# Reading a minibinder interface on a Burkholderiales competence regulator

The target is the regulator of competence-specific protein from Burkholderiales, or possibly one domain of it: MSSDFVAYVHELLAPLGNVRSKRMFGGVGIYINDLFCALIADDYLYFKGDDENEAEFIAVDCPPFTYEKEGQLFSMRYYRAPDEALDNPHEMSRWARLGLAAALRKAANPKAKAKKAQPKVSKKLSPTQLS

The starting design is a 64-residue minibinder: SYSMKELFKMTADFLDEAMDKGMNRKEAVSEYKKVLSANPKVTPKDFKTAINILKVLMAMFAHH

Structure prediction before any mutation:
């Protein structure tokens, strides 16, 4: 993953709000207005998906990450950005707003958040290492 | 005890939350171990399986 690609994505997303990026798991996590909306891994951009937005991605052949084990398929809810989003700032804004909307819906749904209940100990992060 | 499908869902949901909070790999593994240890229905086999699923999912994001 090149730093030029991350910088390019960051510039394209800037019109949507306060964009921050953070290295995570060997890729780059992207937050818009403090909401995790996208991930960059291996020169590909992925947007957060949910039941409301996934059909849009599937319609253009951008299915989610899929893991196979023992003949069963398991999917992560992150969808590759269509190539048009990378080539057209107006399309980037449209697709990125789908990811942002999914993040907003998750934040507005306390049941989903409460079901995954944050460990109290880790809520504020481990003792500061980076910062 | 939990099935494989249940363990995957639990782990994917945790990872999604970890990303929301900006956890790195070490933080995510450490926190999930605490979550699993606090759950009385998690057997030792479930624990090992869930941690392995977490590591695989994180690796998929690093090199898909």

The site lies mostly on the target's strands and loops. Target Met24, Phe25, Phe36, Leu39 and Met76 offer nonpolar surface, as do target Phe65, Tyr67 and Phe74, while target Lys48 and Lys106 supply positive charge. The binder meets them mainly with helices 1 and 3.

All structures and outcomes here are model predictions, and experiments might show something different. Each trial is compared with the parent, meaning the best design so far. Residues belong to the binder unless marked as the target's.

## The tail and helix 1

Leu15 in helix 1 rests against target Phe25 and Met76, and His64 in the tail against target Phe65. Does a variant with Leu15Met and His64Leu retain less affinity than the parent? Yes, it is predicted to retain less. Met15 keeps both partners, but Leu64 only grazes target Asp42, and Ala62 leaves target Gly26. Looser tail packing may be responsible, though the two mutations cannot be separated.

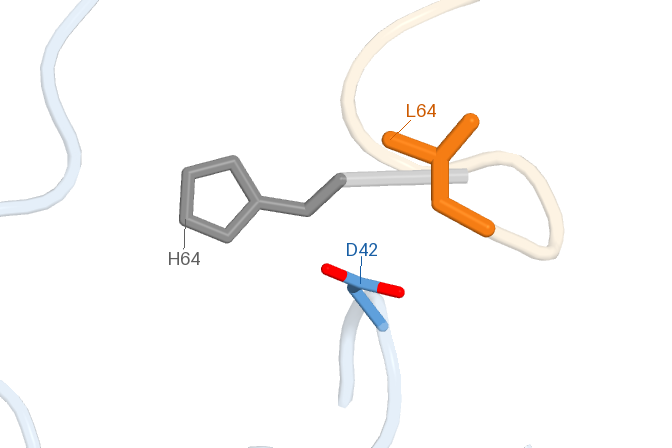
His64Leu near target Asp42, with the old binder laid onto the new pose, the old side chain gray, the new one orange and the target blue. The close-ups each come from a single predicted structure, whose polar contacts are dashed; the text goes by what most predictions agree on, which may be fewer bonds.

His63 makes only glancing contact with target Asp42. Which way does binding move with His63Tyr? Downward: predicted binding deteriorates. The binder shifts, and Tyr63 merely brushes target Tyr67, so the larger ring seems to find no useful place to sit.

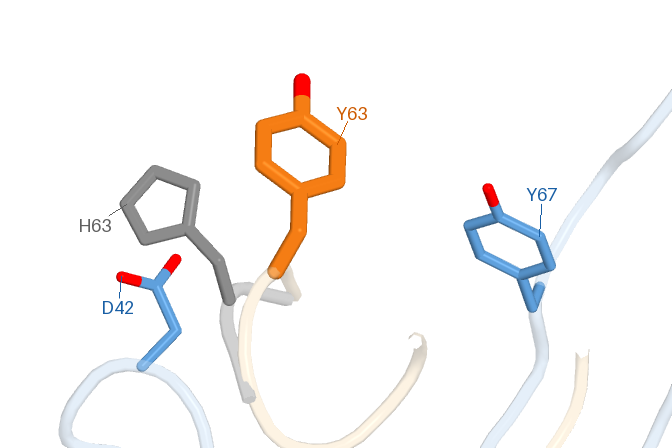
His63Tyr with target Asp42 and Tyr67.

Glu17 in helix 1 forms a salt bridge with target Lys106. Does Glu17Asp reduce the binder's hold? No, the modelled hold becomes firmer, and this variant becomes the parent. Asp17 keeps the bridge, while the pose shifts and Asp20 loses its bridge to target Lys48. An acid shorter by one carbon may let the helix settle more favorably.

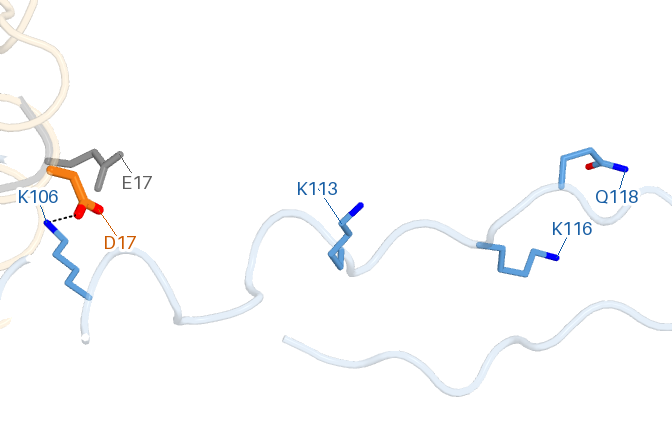
Glu17Asp with target Lys106, Lys113, Lys116 and Gln118.

Asp16 pairs with target Lys48 and Lys106 and hydrogen-bonds to target Tyr78. Does the Asp16Ser variant retain less affinity? No, its computed affinity is about the same, and the parent stays. Ser16 hydrogen-bonds to target Tyr78 and Lys106 in a shifted pose. Asp20 regains its bridge to target Lys48, perhaps covering for the missing charge.

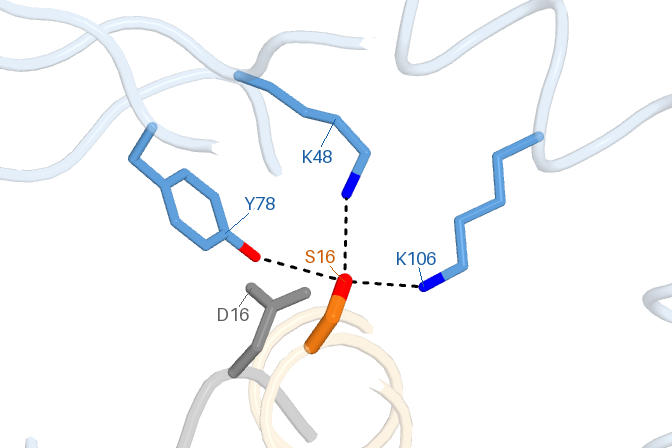
Asp16Ser with target Lys48, Tyr78 and Lys106.

## Around target Phe25 and Phe65

Arg25 in helix 2 lies against target Phe25. In which direction does Arg25Leu take binding? Downward, in the prediction, so arginine stays. Leucine still touches the same ring, and the binder even gains contacts elsewhere, which leaves the decline unexplained.

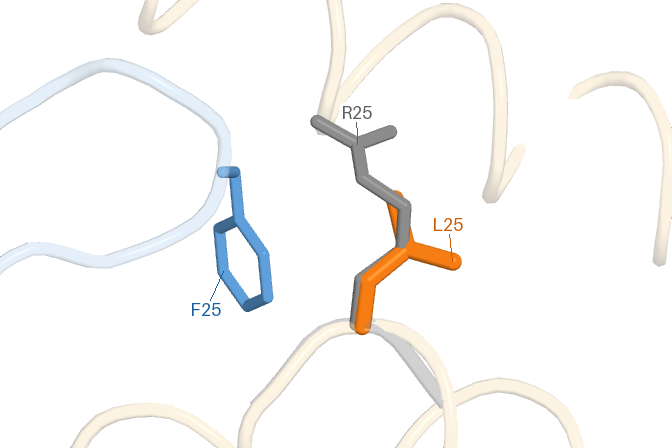
Arg25Leu beside target Phe25, with the old binder laid onto the new pose.

Met60 in helix 3 lies across target Phe65, Thr66 and Tyr67, while His64 now touches target Asp42 and hydrogen-bonds to target Tyr46. Do Met60His and His64Val loosen the hold? Yes, the predicted hold is reduced. His60 keeps both aromatic partners and hydrogen-bonds to the backbone of target Thr66, while Val64 moves to target Phe65. The cost could come from added polarity at 60, the tail's lost hydrogen bond, or both.

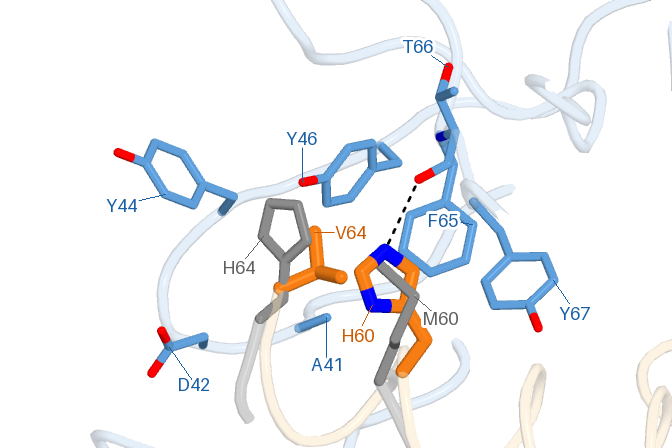
Met60His and His64Val with target Asp42, Tyr46, Phe65, Thr66 and Tyr67.

Asp16 engages target Lys48, Tyr78 and Lys106, and Met60 spans target Phe65 to Tyr67. Do Asp16Glu and Met60Phe leave less affinity than the parent has? Yes, the variant is expected to retain less. Glu16 only leans on target Tyr78, without the salt bridges or hydrogen bond, and Phe60 loses target Tyr67. Either loss might matter, and keeping a charge evidently need not preserve its pairings.

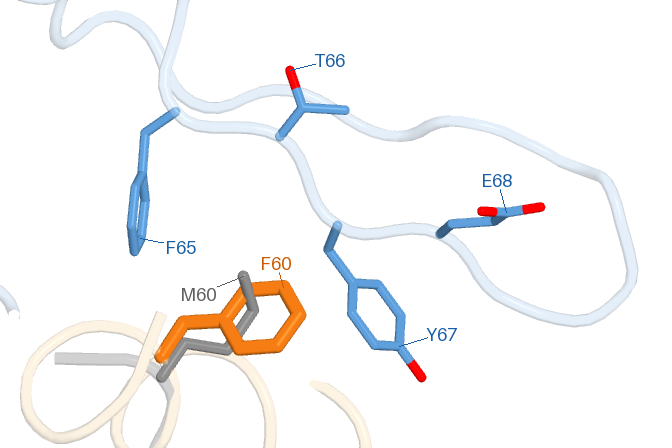
Met60Phe with target Phe65, Thr66, Tyr67 and Glu68.

Ala62, at the end of helix 3, just reaches target Phe25 and Gly26. Which way does Ala62Ser move binding? Neither way: computed binding is about level, and alanine stays. Serine sits more snugly against target Gly26, and His64 gains a backbone hydrogen bond to target Asp42. The position appears to accept either small side chain.

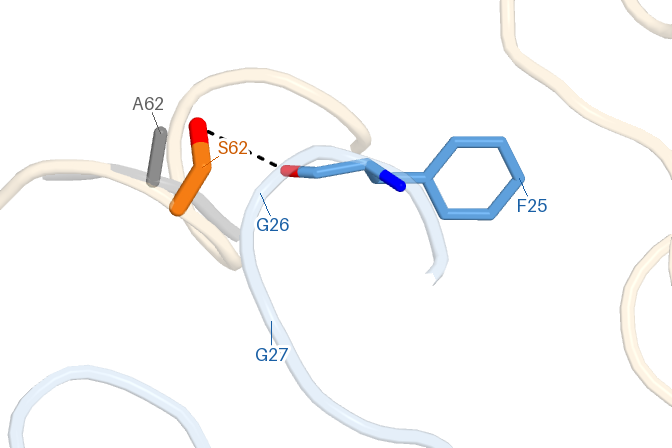
Ala62Ser with target Phe25, Gly26 and Gly27.

Met58 in helix 3 presses against target Phe25. Does Met58Phe reduce the hold? Yes, the modelled hold is greatly reduced. Phe58 still meets that ring, and Ala28 now does too, so lost contact is not the explanation. A rigid, bulky ring may fit poorly in space that a flexible methionine fills comfortably.

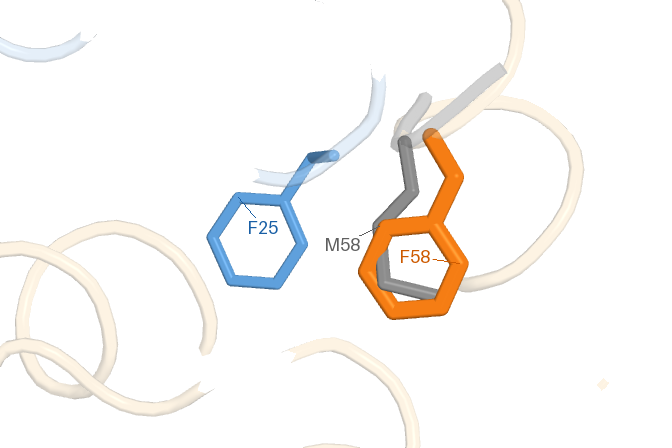
Met58Phe beside target Phe25.

Back in the tail, His63 still only skims target Asp42. Does the His63Phe variant retain less affinity? Yes, its predicted affinity is lower. The pose changes, and Phe63 makes only faint contact with target Gly26, Asp42 and Asp43. Like tyrosine, it seems to add aromatic surface with nowhere to bury it.

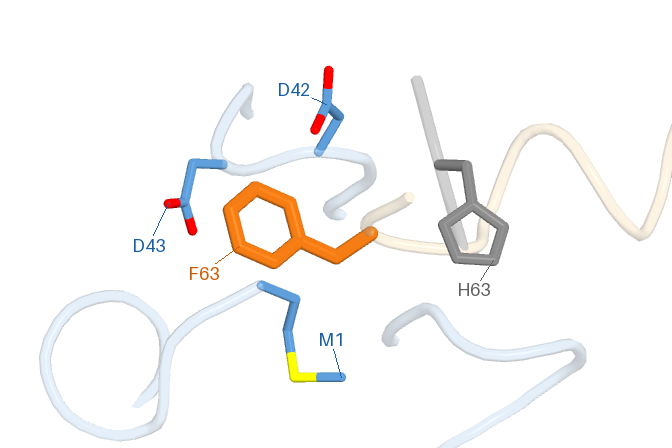
His63Phe with target Met1, Asp42 and Asp43.

## The target's Phe74 strand and the nonpolar core

Neither Asp13 in helix 1 nor Asn52 in helix 3 has a lasting target contact. Where does binding go with Asp13Glu and Asn52Tyr? Upward: predicted binding improves, and both mutations enter the parent. Glu13 still has no regular partner, but Tyr52 reaches target Lys69 and Phe74. Val56, Leu57 and Phe61 also gain contacts, with target Lys69, Phe74 and Met76 respectively. Broader packing along helix 3 is a plausible cause, although neither mutation is tested alone.

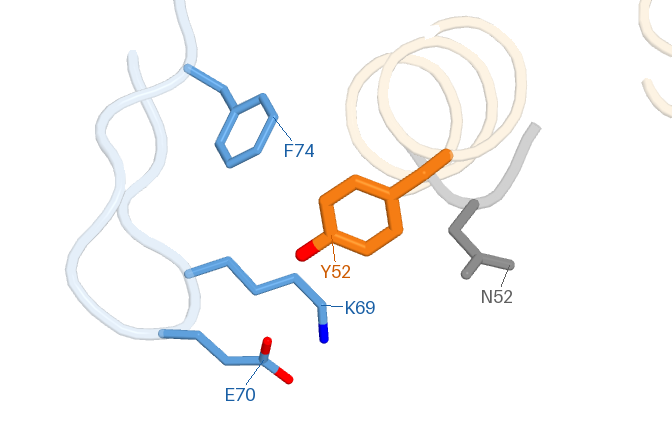
Asn52Tyr with target Lys69, Glu70 and Phe74.

Met19 nestles among target Met24, Phe25, Phe36 and Tyr78, with a backbone hydrogen bond to target Tyr31. Tyr52 touches target Lys69 and Phe74. Do Met19Leu and Tyr52Trp weaken the hold? Yes, the computed hold is weaker. Leu19 keeps all the same partners, while Trp52 loses target Lys69. That loss, or a poorer fit of branched leucine, could account for the result.

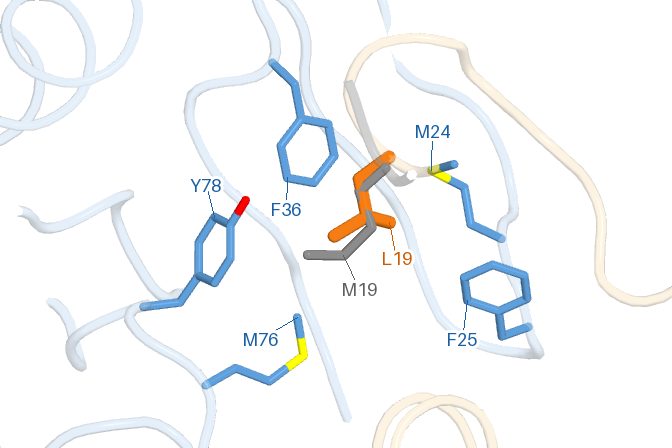
Met19Leu among target Met24, Phe25, Phe36, Met76 and Tyr78.

Phe8 in helix 1 rests on target Phe74. Does the Phe8Lys variant retain less affinity? No, it is predicted to have more, and it becomes the parent. Lys8 lies along target Gln72 and Phe74 and hydrogen-bonds to target Gln72 and the backbone of target Leu73, although Tyr52 loses target Lys69. Lysine probably suits this strand because its carbon chain preserves packing while its amino group reaches polar atoms that a phenyl ring cannot use.

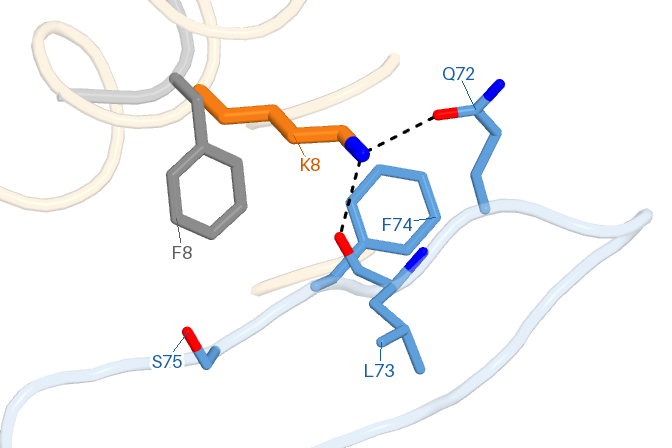
Phe8Lys with target Gln72, Leu73, Phe74 and Ser75.

Phe61 in helix 3 sits among target Met24, Phe25, Leu39 and Phe65. In which direction does Phe61Tyr move binding? Downward: modelled binding deteriorates. Tyr61 loses target Met24, and the backbone hydrogen bond between His64 and target Asp42 disappears. The added hydroxyl is probably hard to accommodate in such oily surroundings.

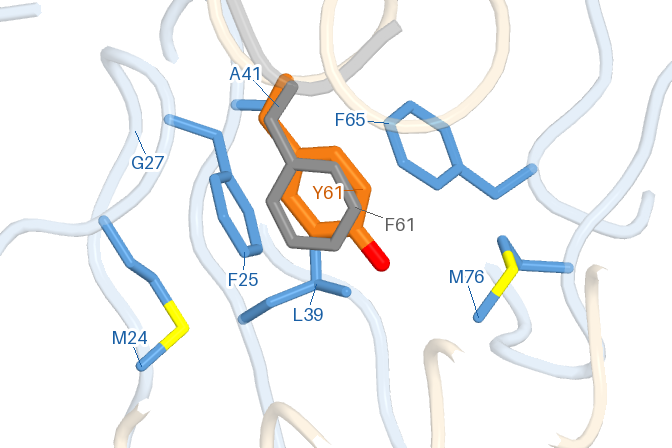
Phe61Tyr among target Met24, Phe25, Leu39, Phe65 and Met76.

## Target Phe25 and the charged flank

Arg25 still leans on target Phe25. Does Arg25Tyr reduce the hold? No, the predicted hold is essentially unaffected, and the parent stays. Tyrosine meets the same ring, so an aromatic side chain apparently offers no more here than the long stem of arginine.

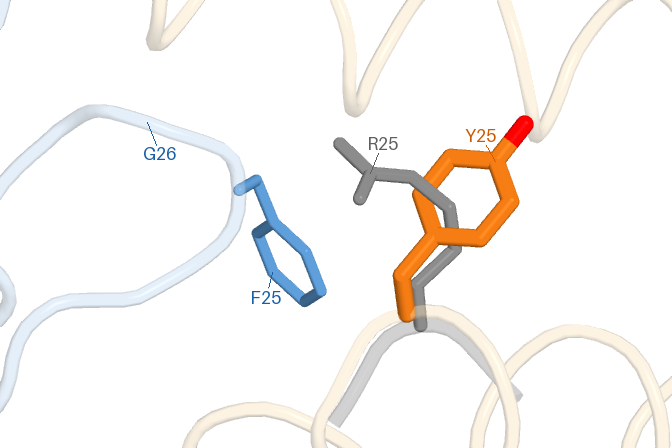
Arg25Tyr with target Phe25 and Gly26.

In helix 3, Val56 touches target Tyr67, Lys69 and Phe74, and Met58 touches target Phe25. Is less affinity retained with Val56Asn and Met58Leu? No, expected affinity is about the same, and neither is carried forward. Asn56 keeps both aromatic partners but loses target Lys69, Leu58 stays on target Phe25, and Lys8 loses some packing. Leucine seems easier to fit at 58 than phenylalanine, though the paired mutations could offset each other.

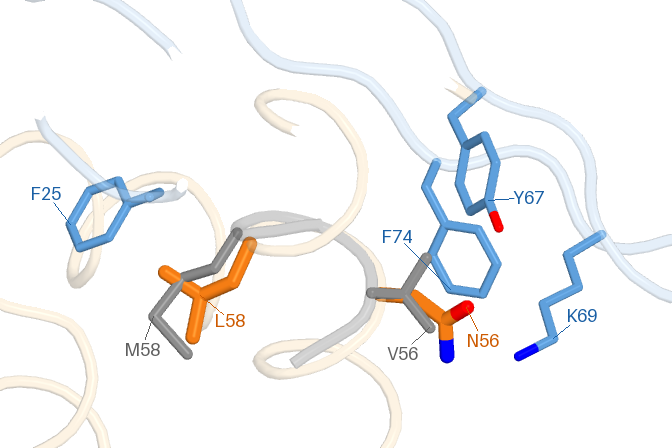
Val56Asn and Met58Leu with target Phe25, Tyr67, Lys69 and Phe74.

Arg25 has the same partner as before, target Phe25, but the parent has since acquired Lys8, Glu13 and Tyr52. Which way does Arg25Leu move binding now? There is no clear change in predicted binding, and arginine stays. Leucine again touches target Phe25. Since this mutation fares worse in the earlier parent, its effect may depend on the rest of the binder.

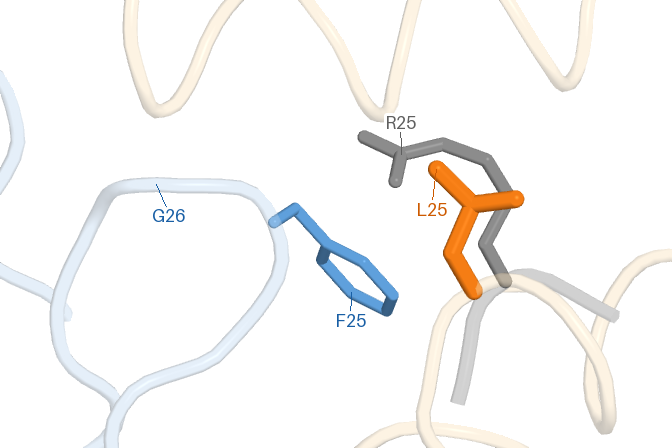
Arg25Leu with target Phe25 and Gly26.

Asp17 forms a salt bridge with target Lys106, while Asn24, in the loop after helix 1, grazes target Phe25. Do Asp17Trp and Asn24Trp loosen the hold? Yes, the computed hold is far weaker. Trp24 finds target Lys22, but Trp17 scarcely reaches target Lys106, and Asp20 loses its bridge to that lysine too. Disrupted charge pairing is a likely cause, though either tryptophan may contribute.

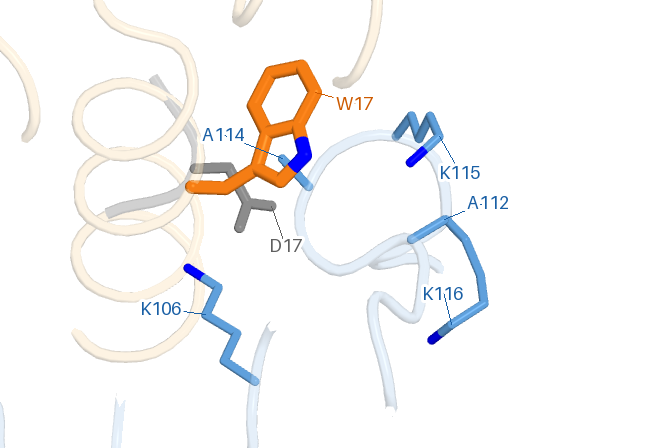
Asp17Trp with target Lys106, Ala112, Ala114, Lys115 and Lys116.

Met10 and Lys21 in helix 1 have no consistent contact with the target. Does a variant with Met10Leu and Lys21Glu retain less affinity? No, it is predicted to retain about the same, and the parent stays. Neither new side chain engages the target, which probably explains why even a charge reversal matters so little.

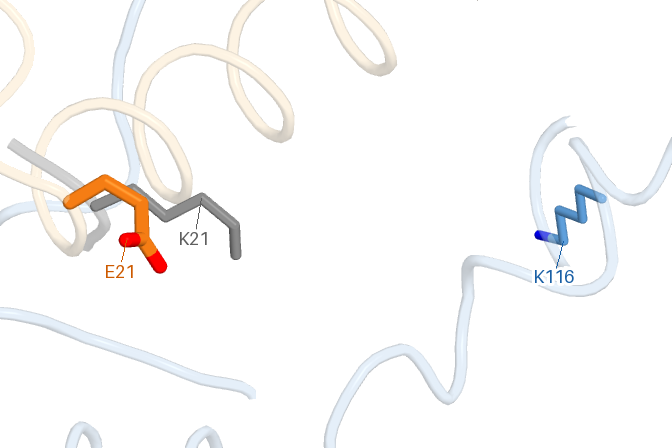
Lys21Glu with target Lys116.

## The whole interface

The best design carries Phe8Lys, Asp13Glu, Glu17Asp and Asn52Tyr, and is predicted to bind far better than the starting design: SYSMKELKKMTAEFLDDAMDKGMNRKEAVSEYKKVLSANPKVTPKDFKTAIYILKVLMAMFAHH

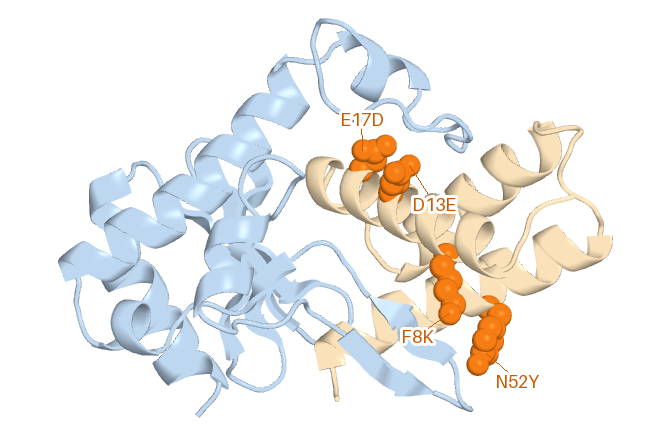
The final complex, with the target pale blue, the binder pale orange and the side chains that differ from the start as orange spheres.

The predictions favor a closely fitted nonpolar core. Leu15, Met19, Met58 and Phe61 gather around target Phe25, while Ile53, Val56, Leu57 and Met60 cover the region of target Phe65, Tyr67 and Phe74. Position 58 appears to need an aliphatic side chain, and position 61 prefers phenylalanine to tyrosine. Methionine is the safest choice at 19 and 60, although its replacements there appear only in paired mutations.

Beside that core, they favor acids at 16, 17 and 20 facing target Lys106, with aspartate preferred to glutamate at 17 and serine tolerated at 16. Lysine at 8 supplies both packing and hydrogen bonds along target Gln72 to Phe74. Glu13 and Tyr52 are supported as a pair. Positions 10, 21 and 62 allow some variation, as does 25 in the final design.

The changes to avoid, on these predictions, are phenylalanine at 58, tryptophans at 17 and 24 together, and phenylalanine or tyrosine at 63. Both variants that replace His64 also fare worse, so the tail histidines are best kept.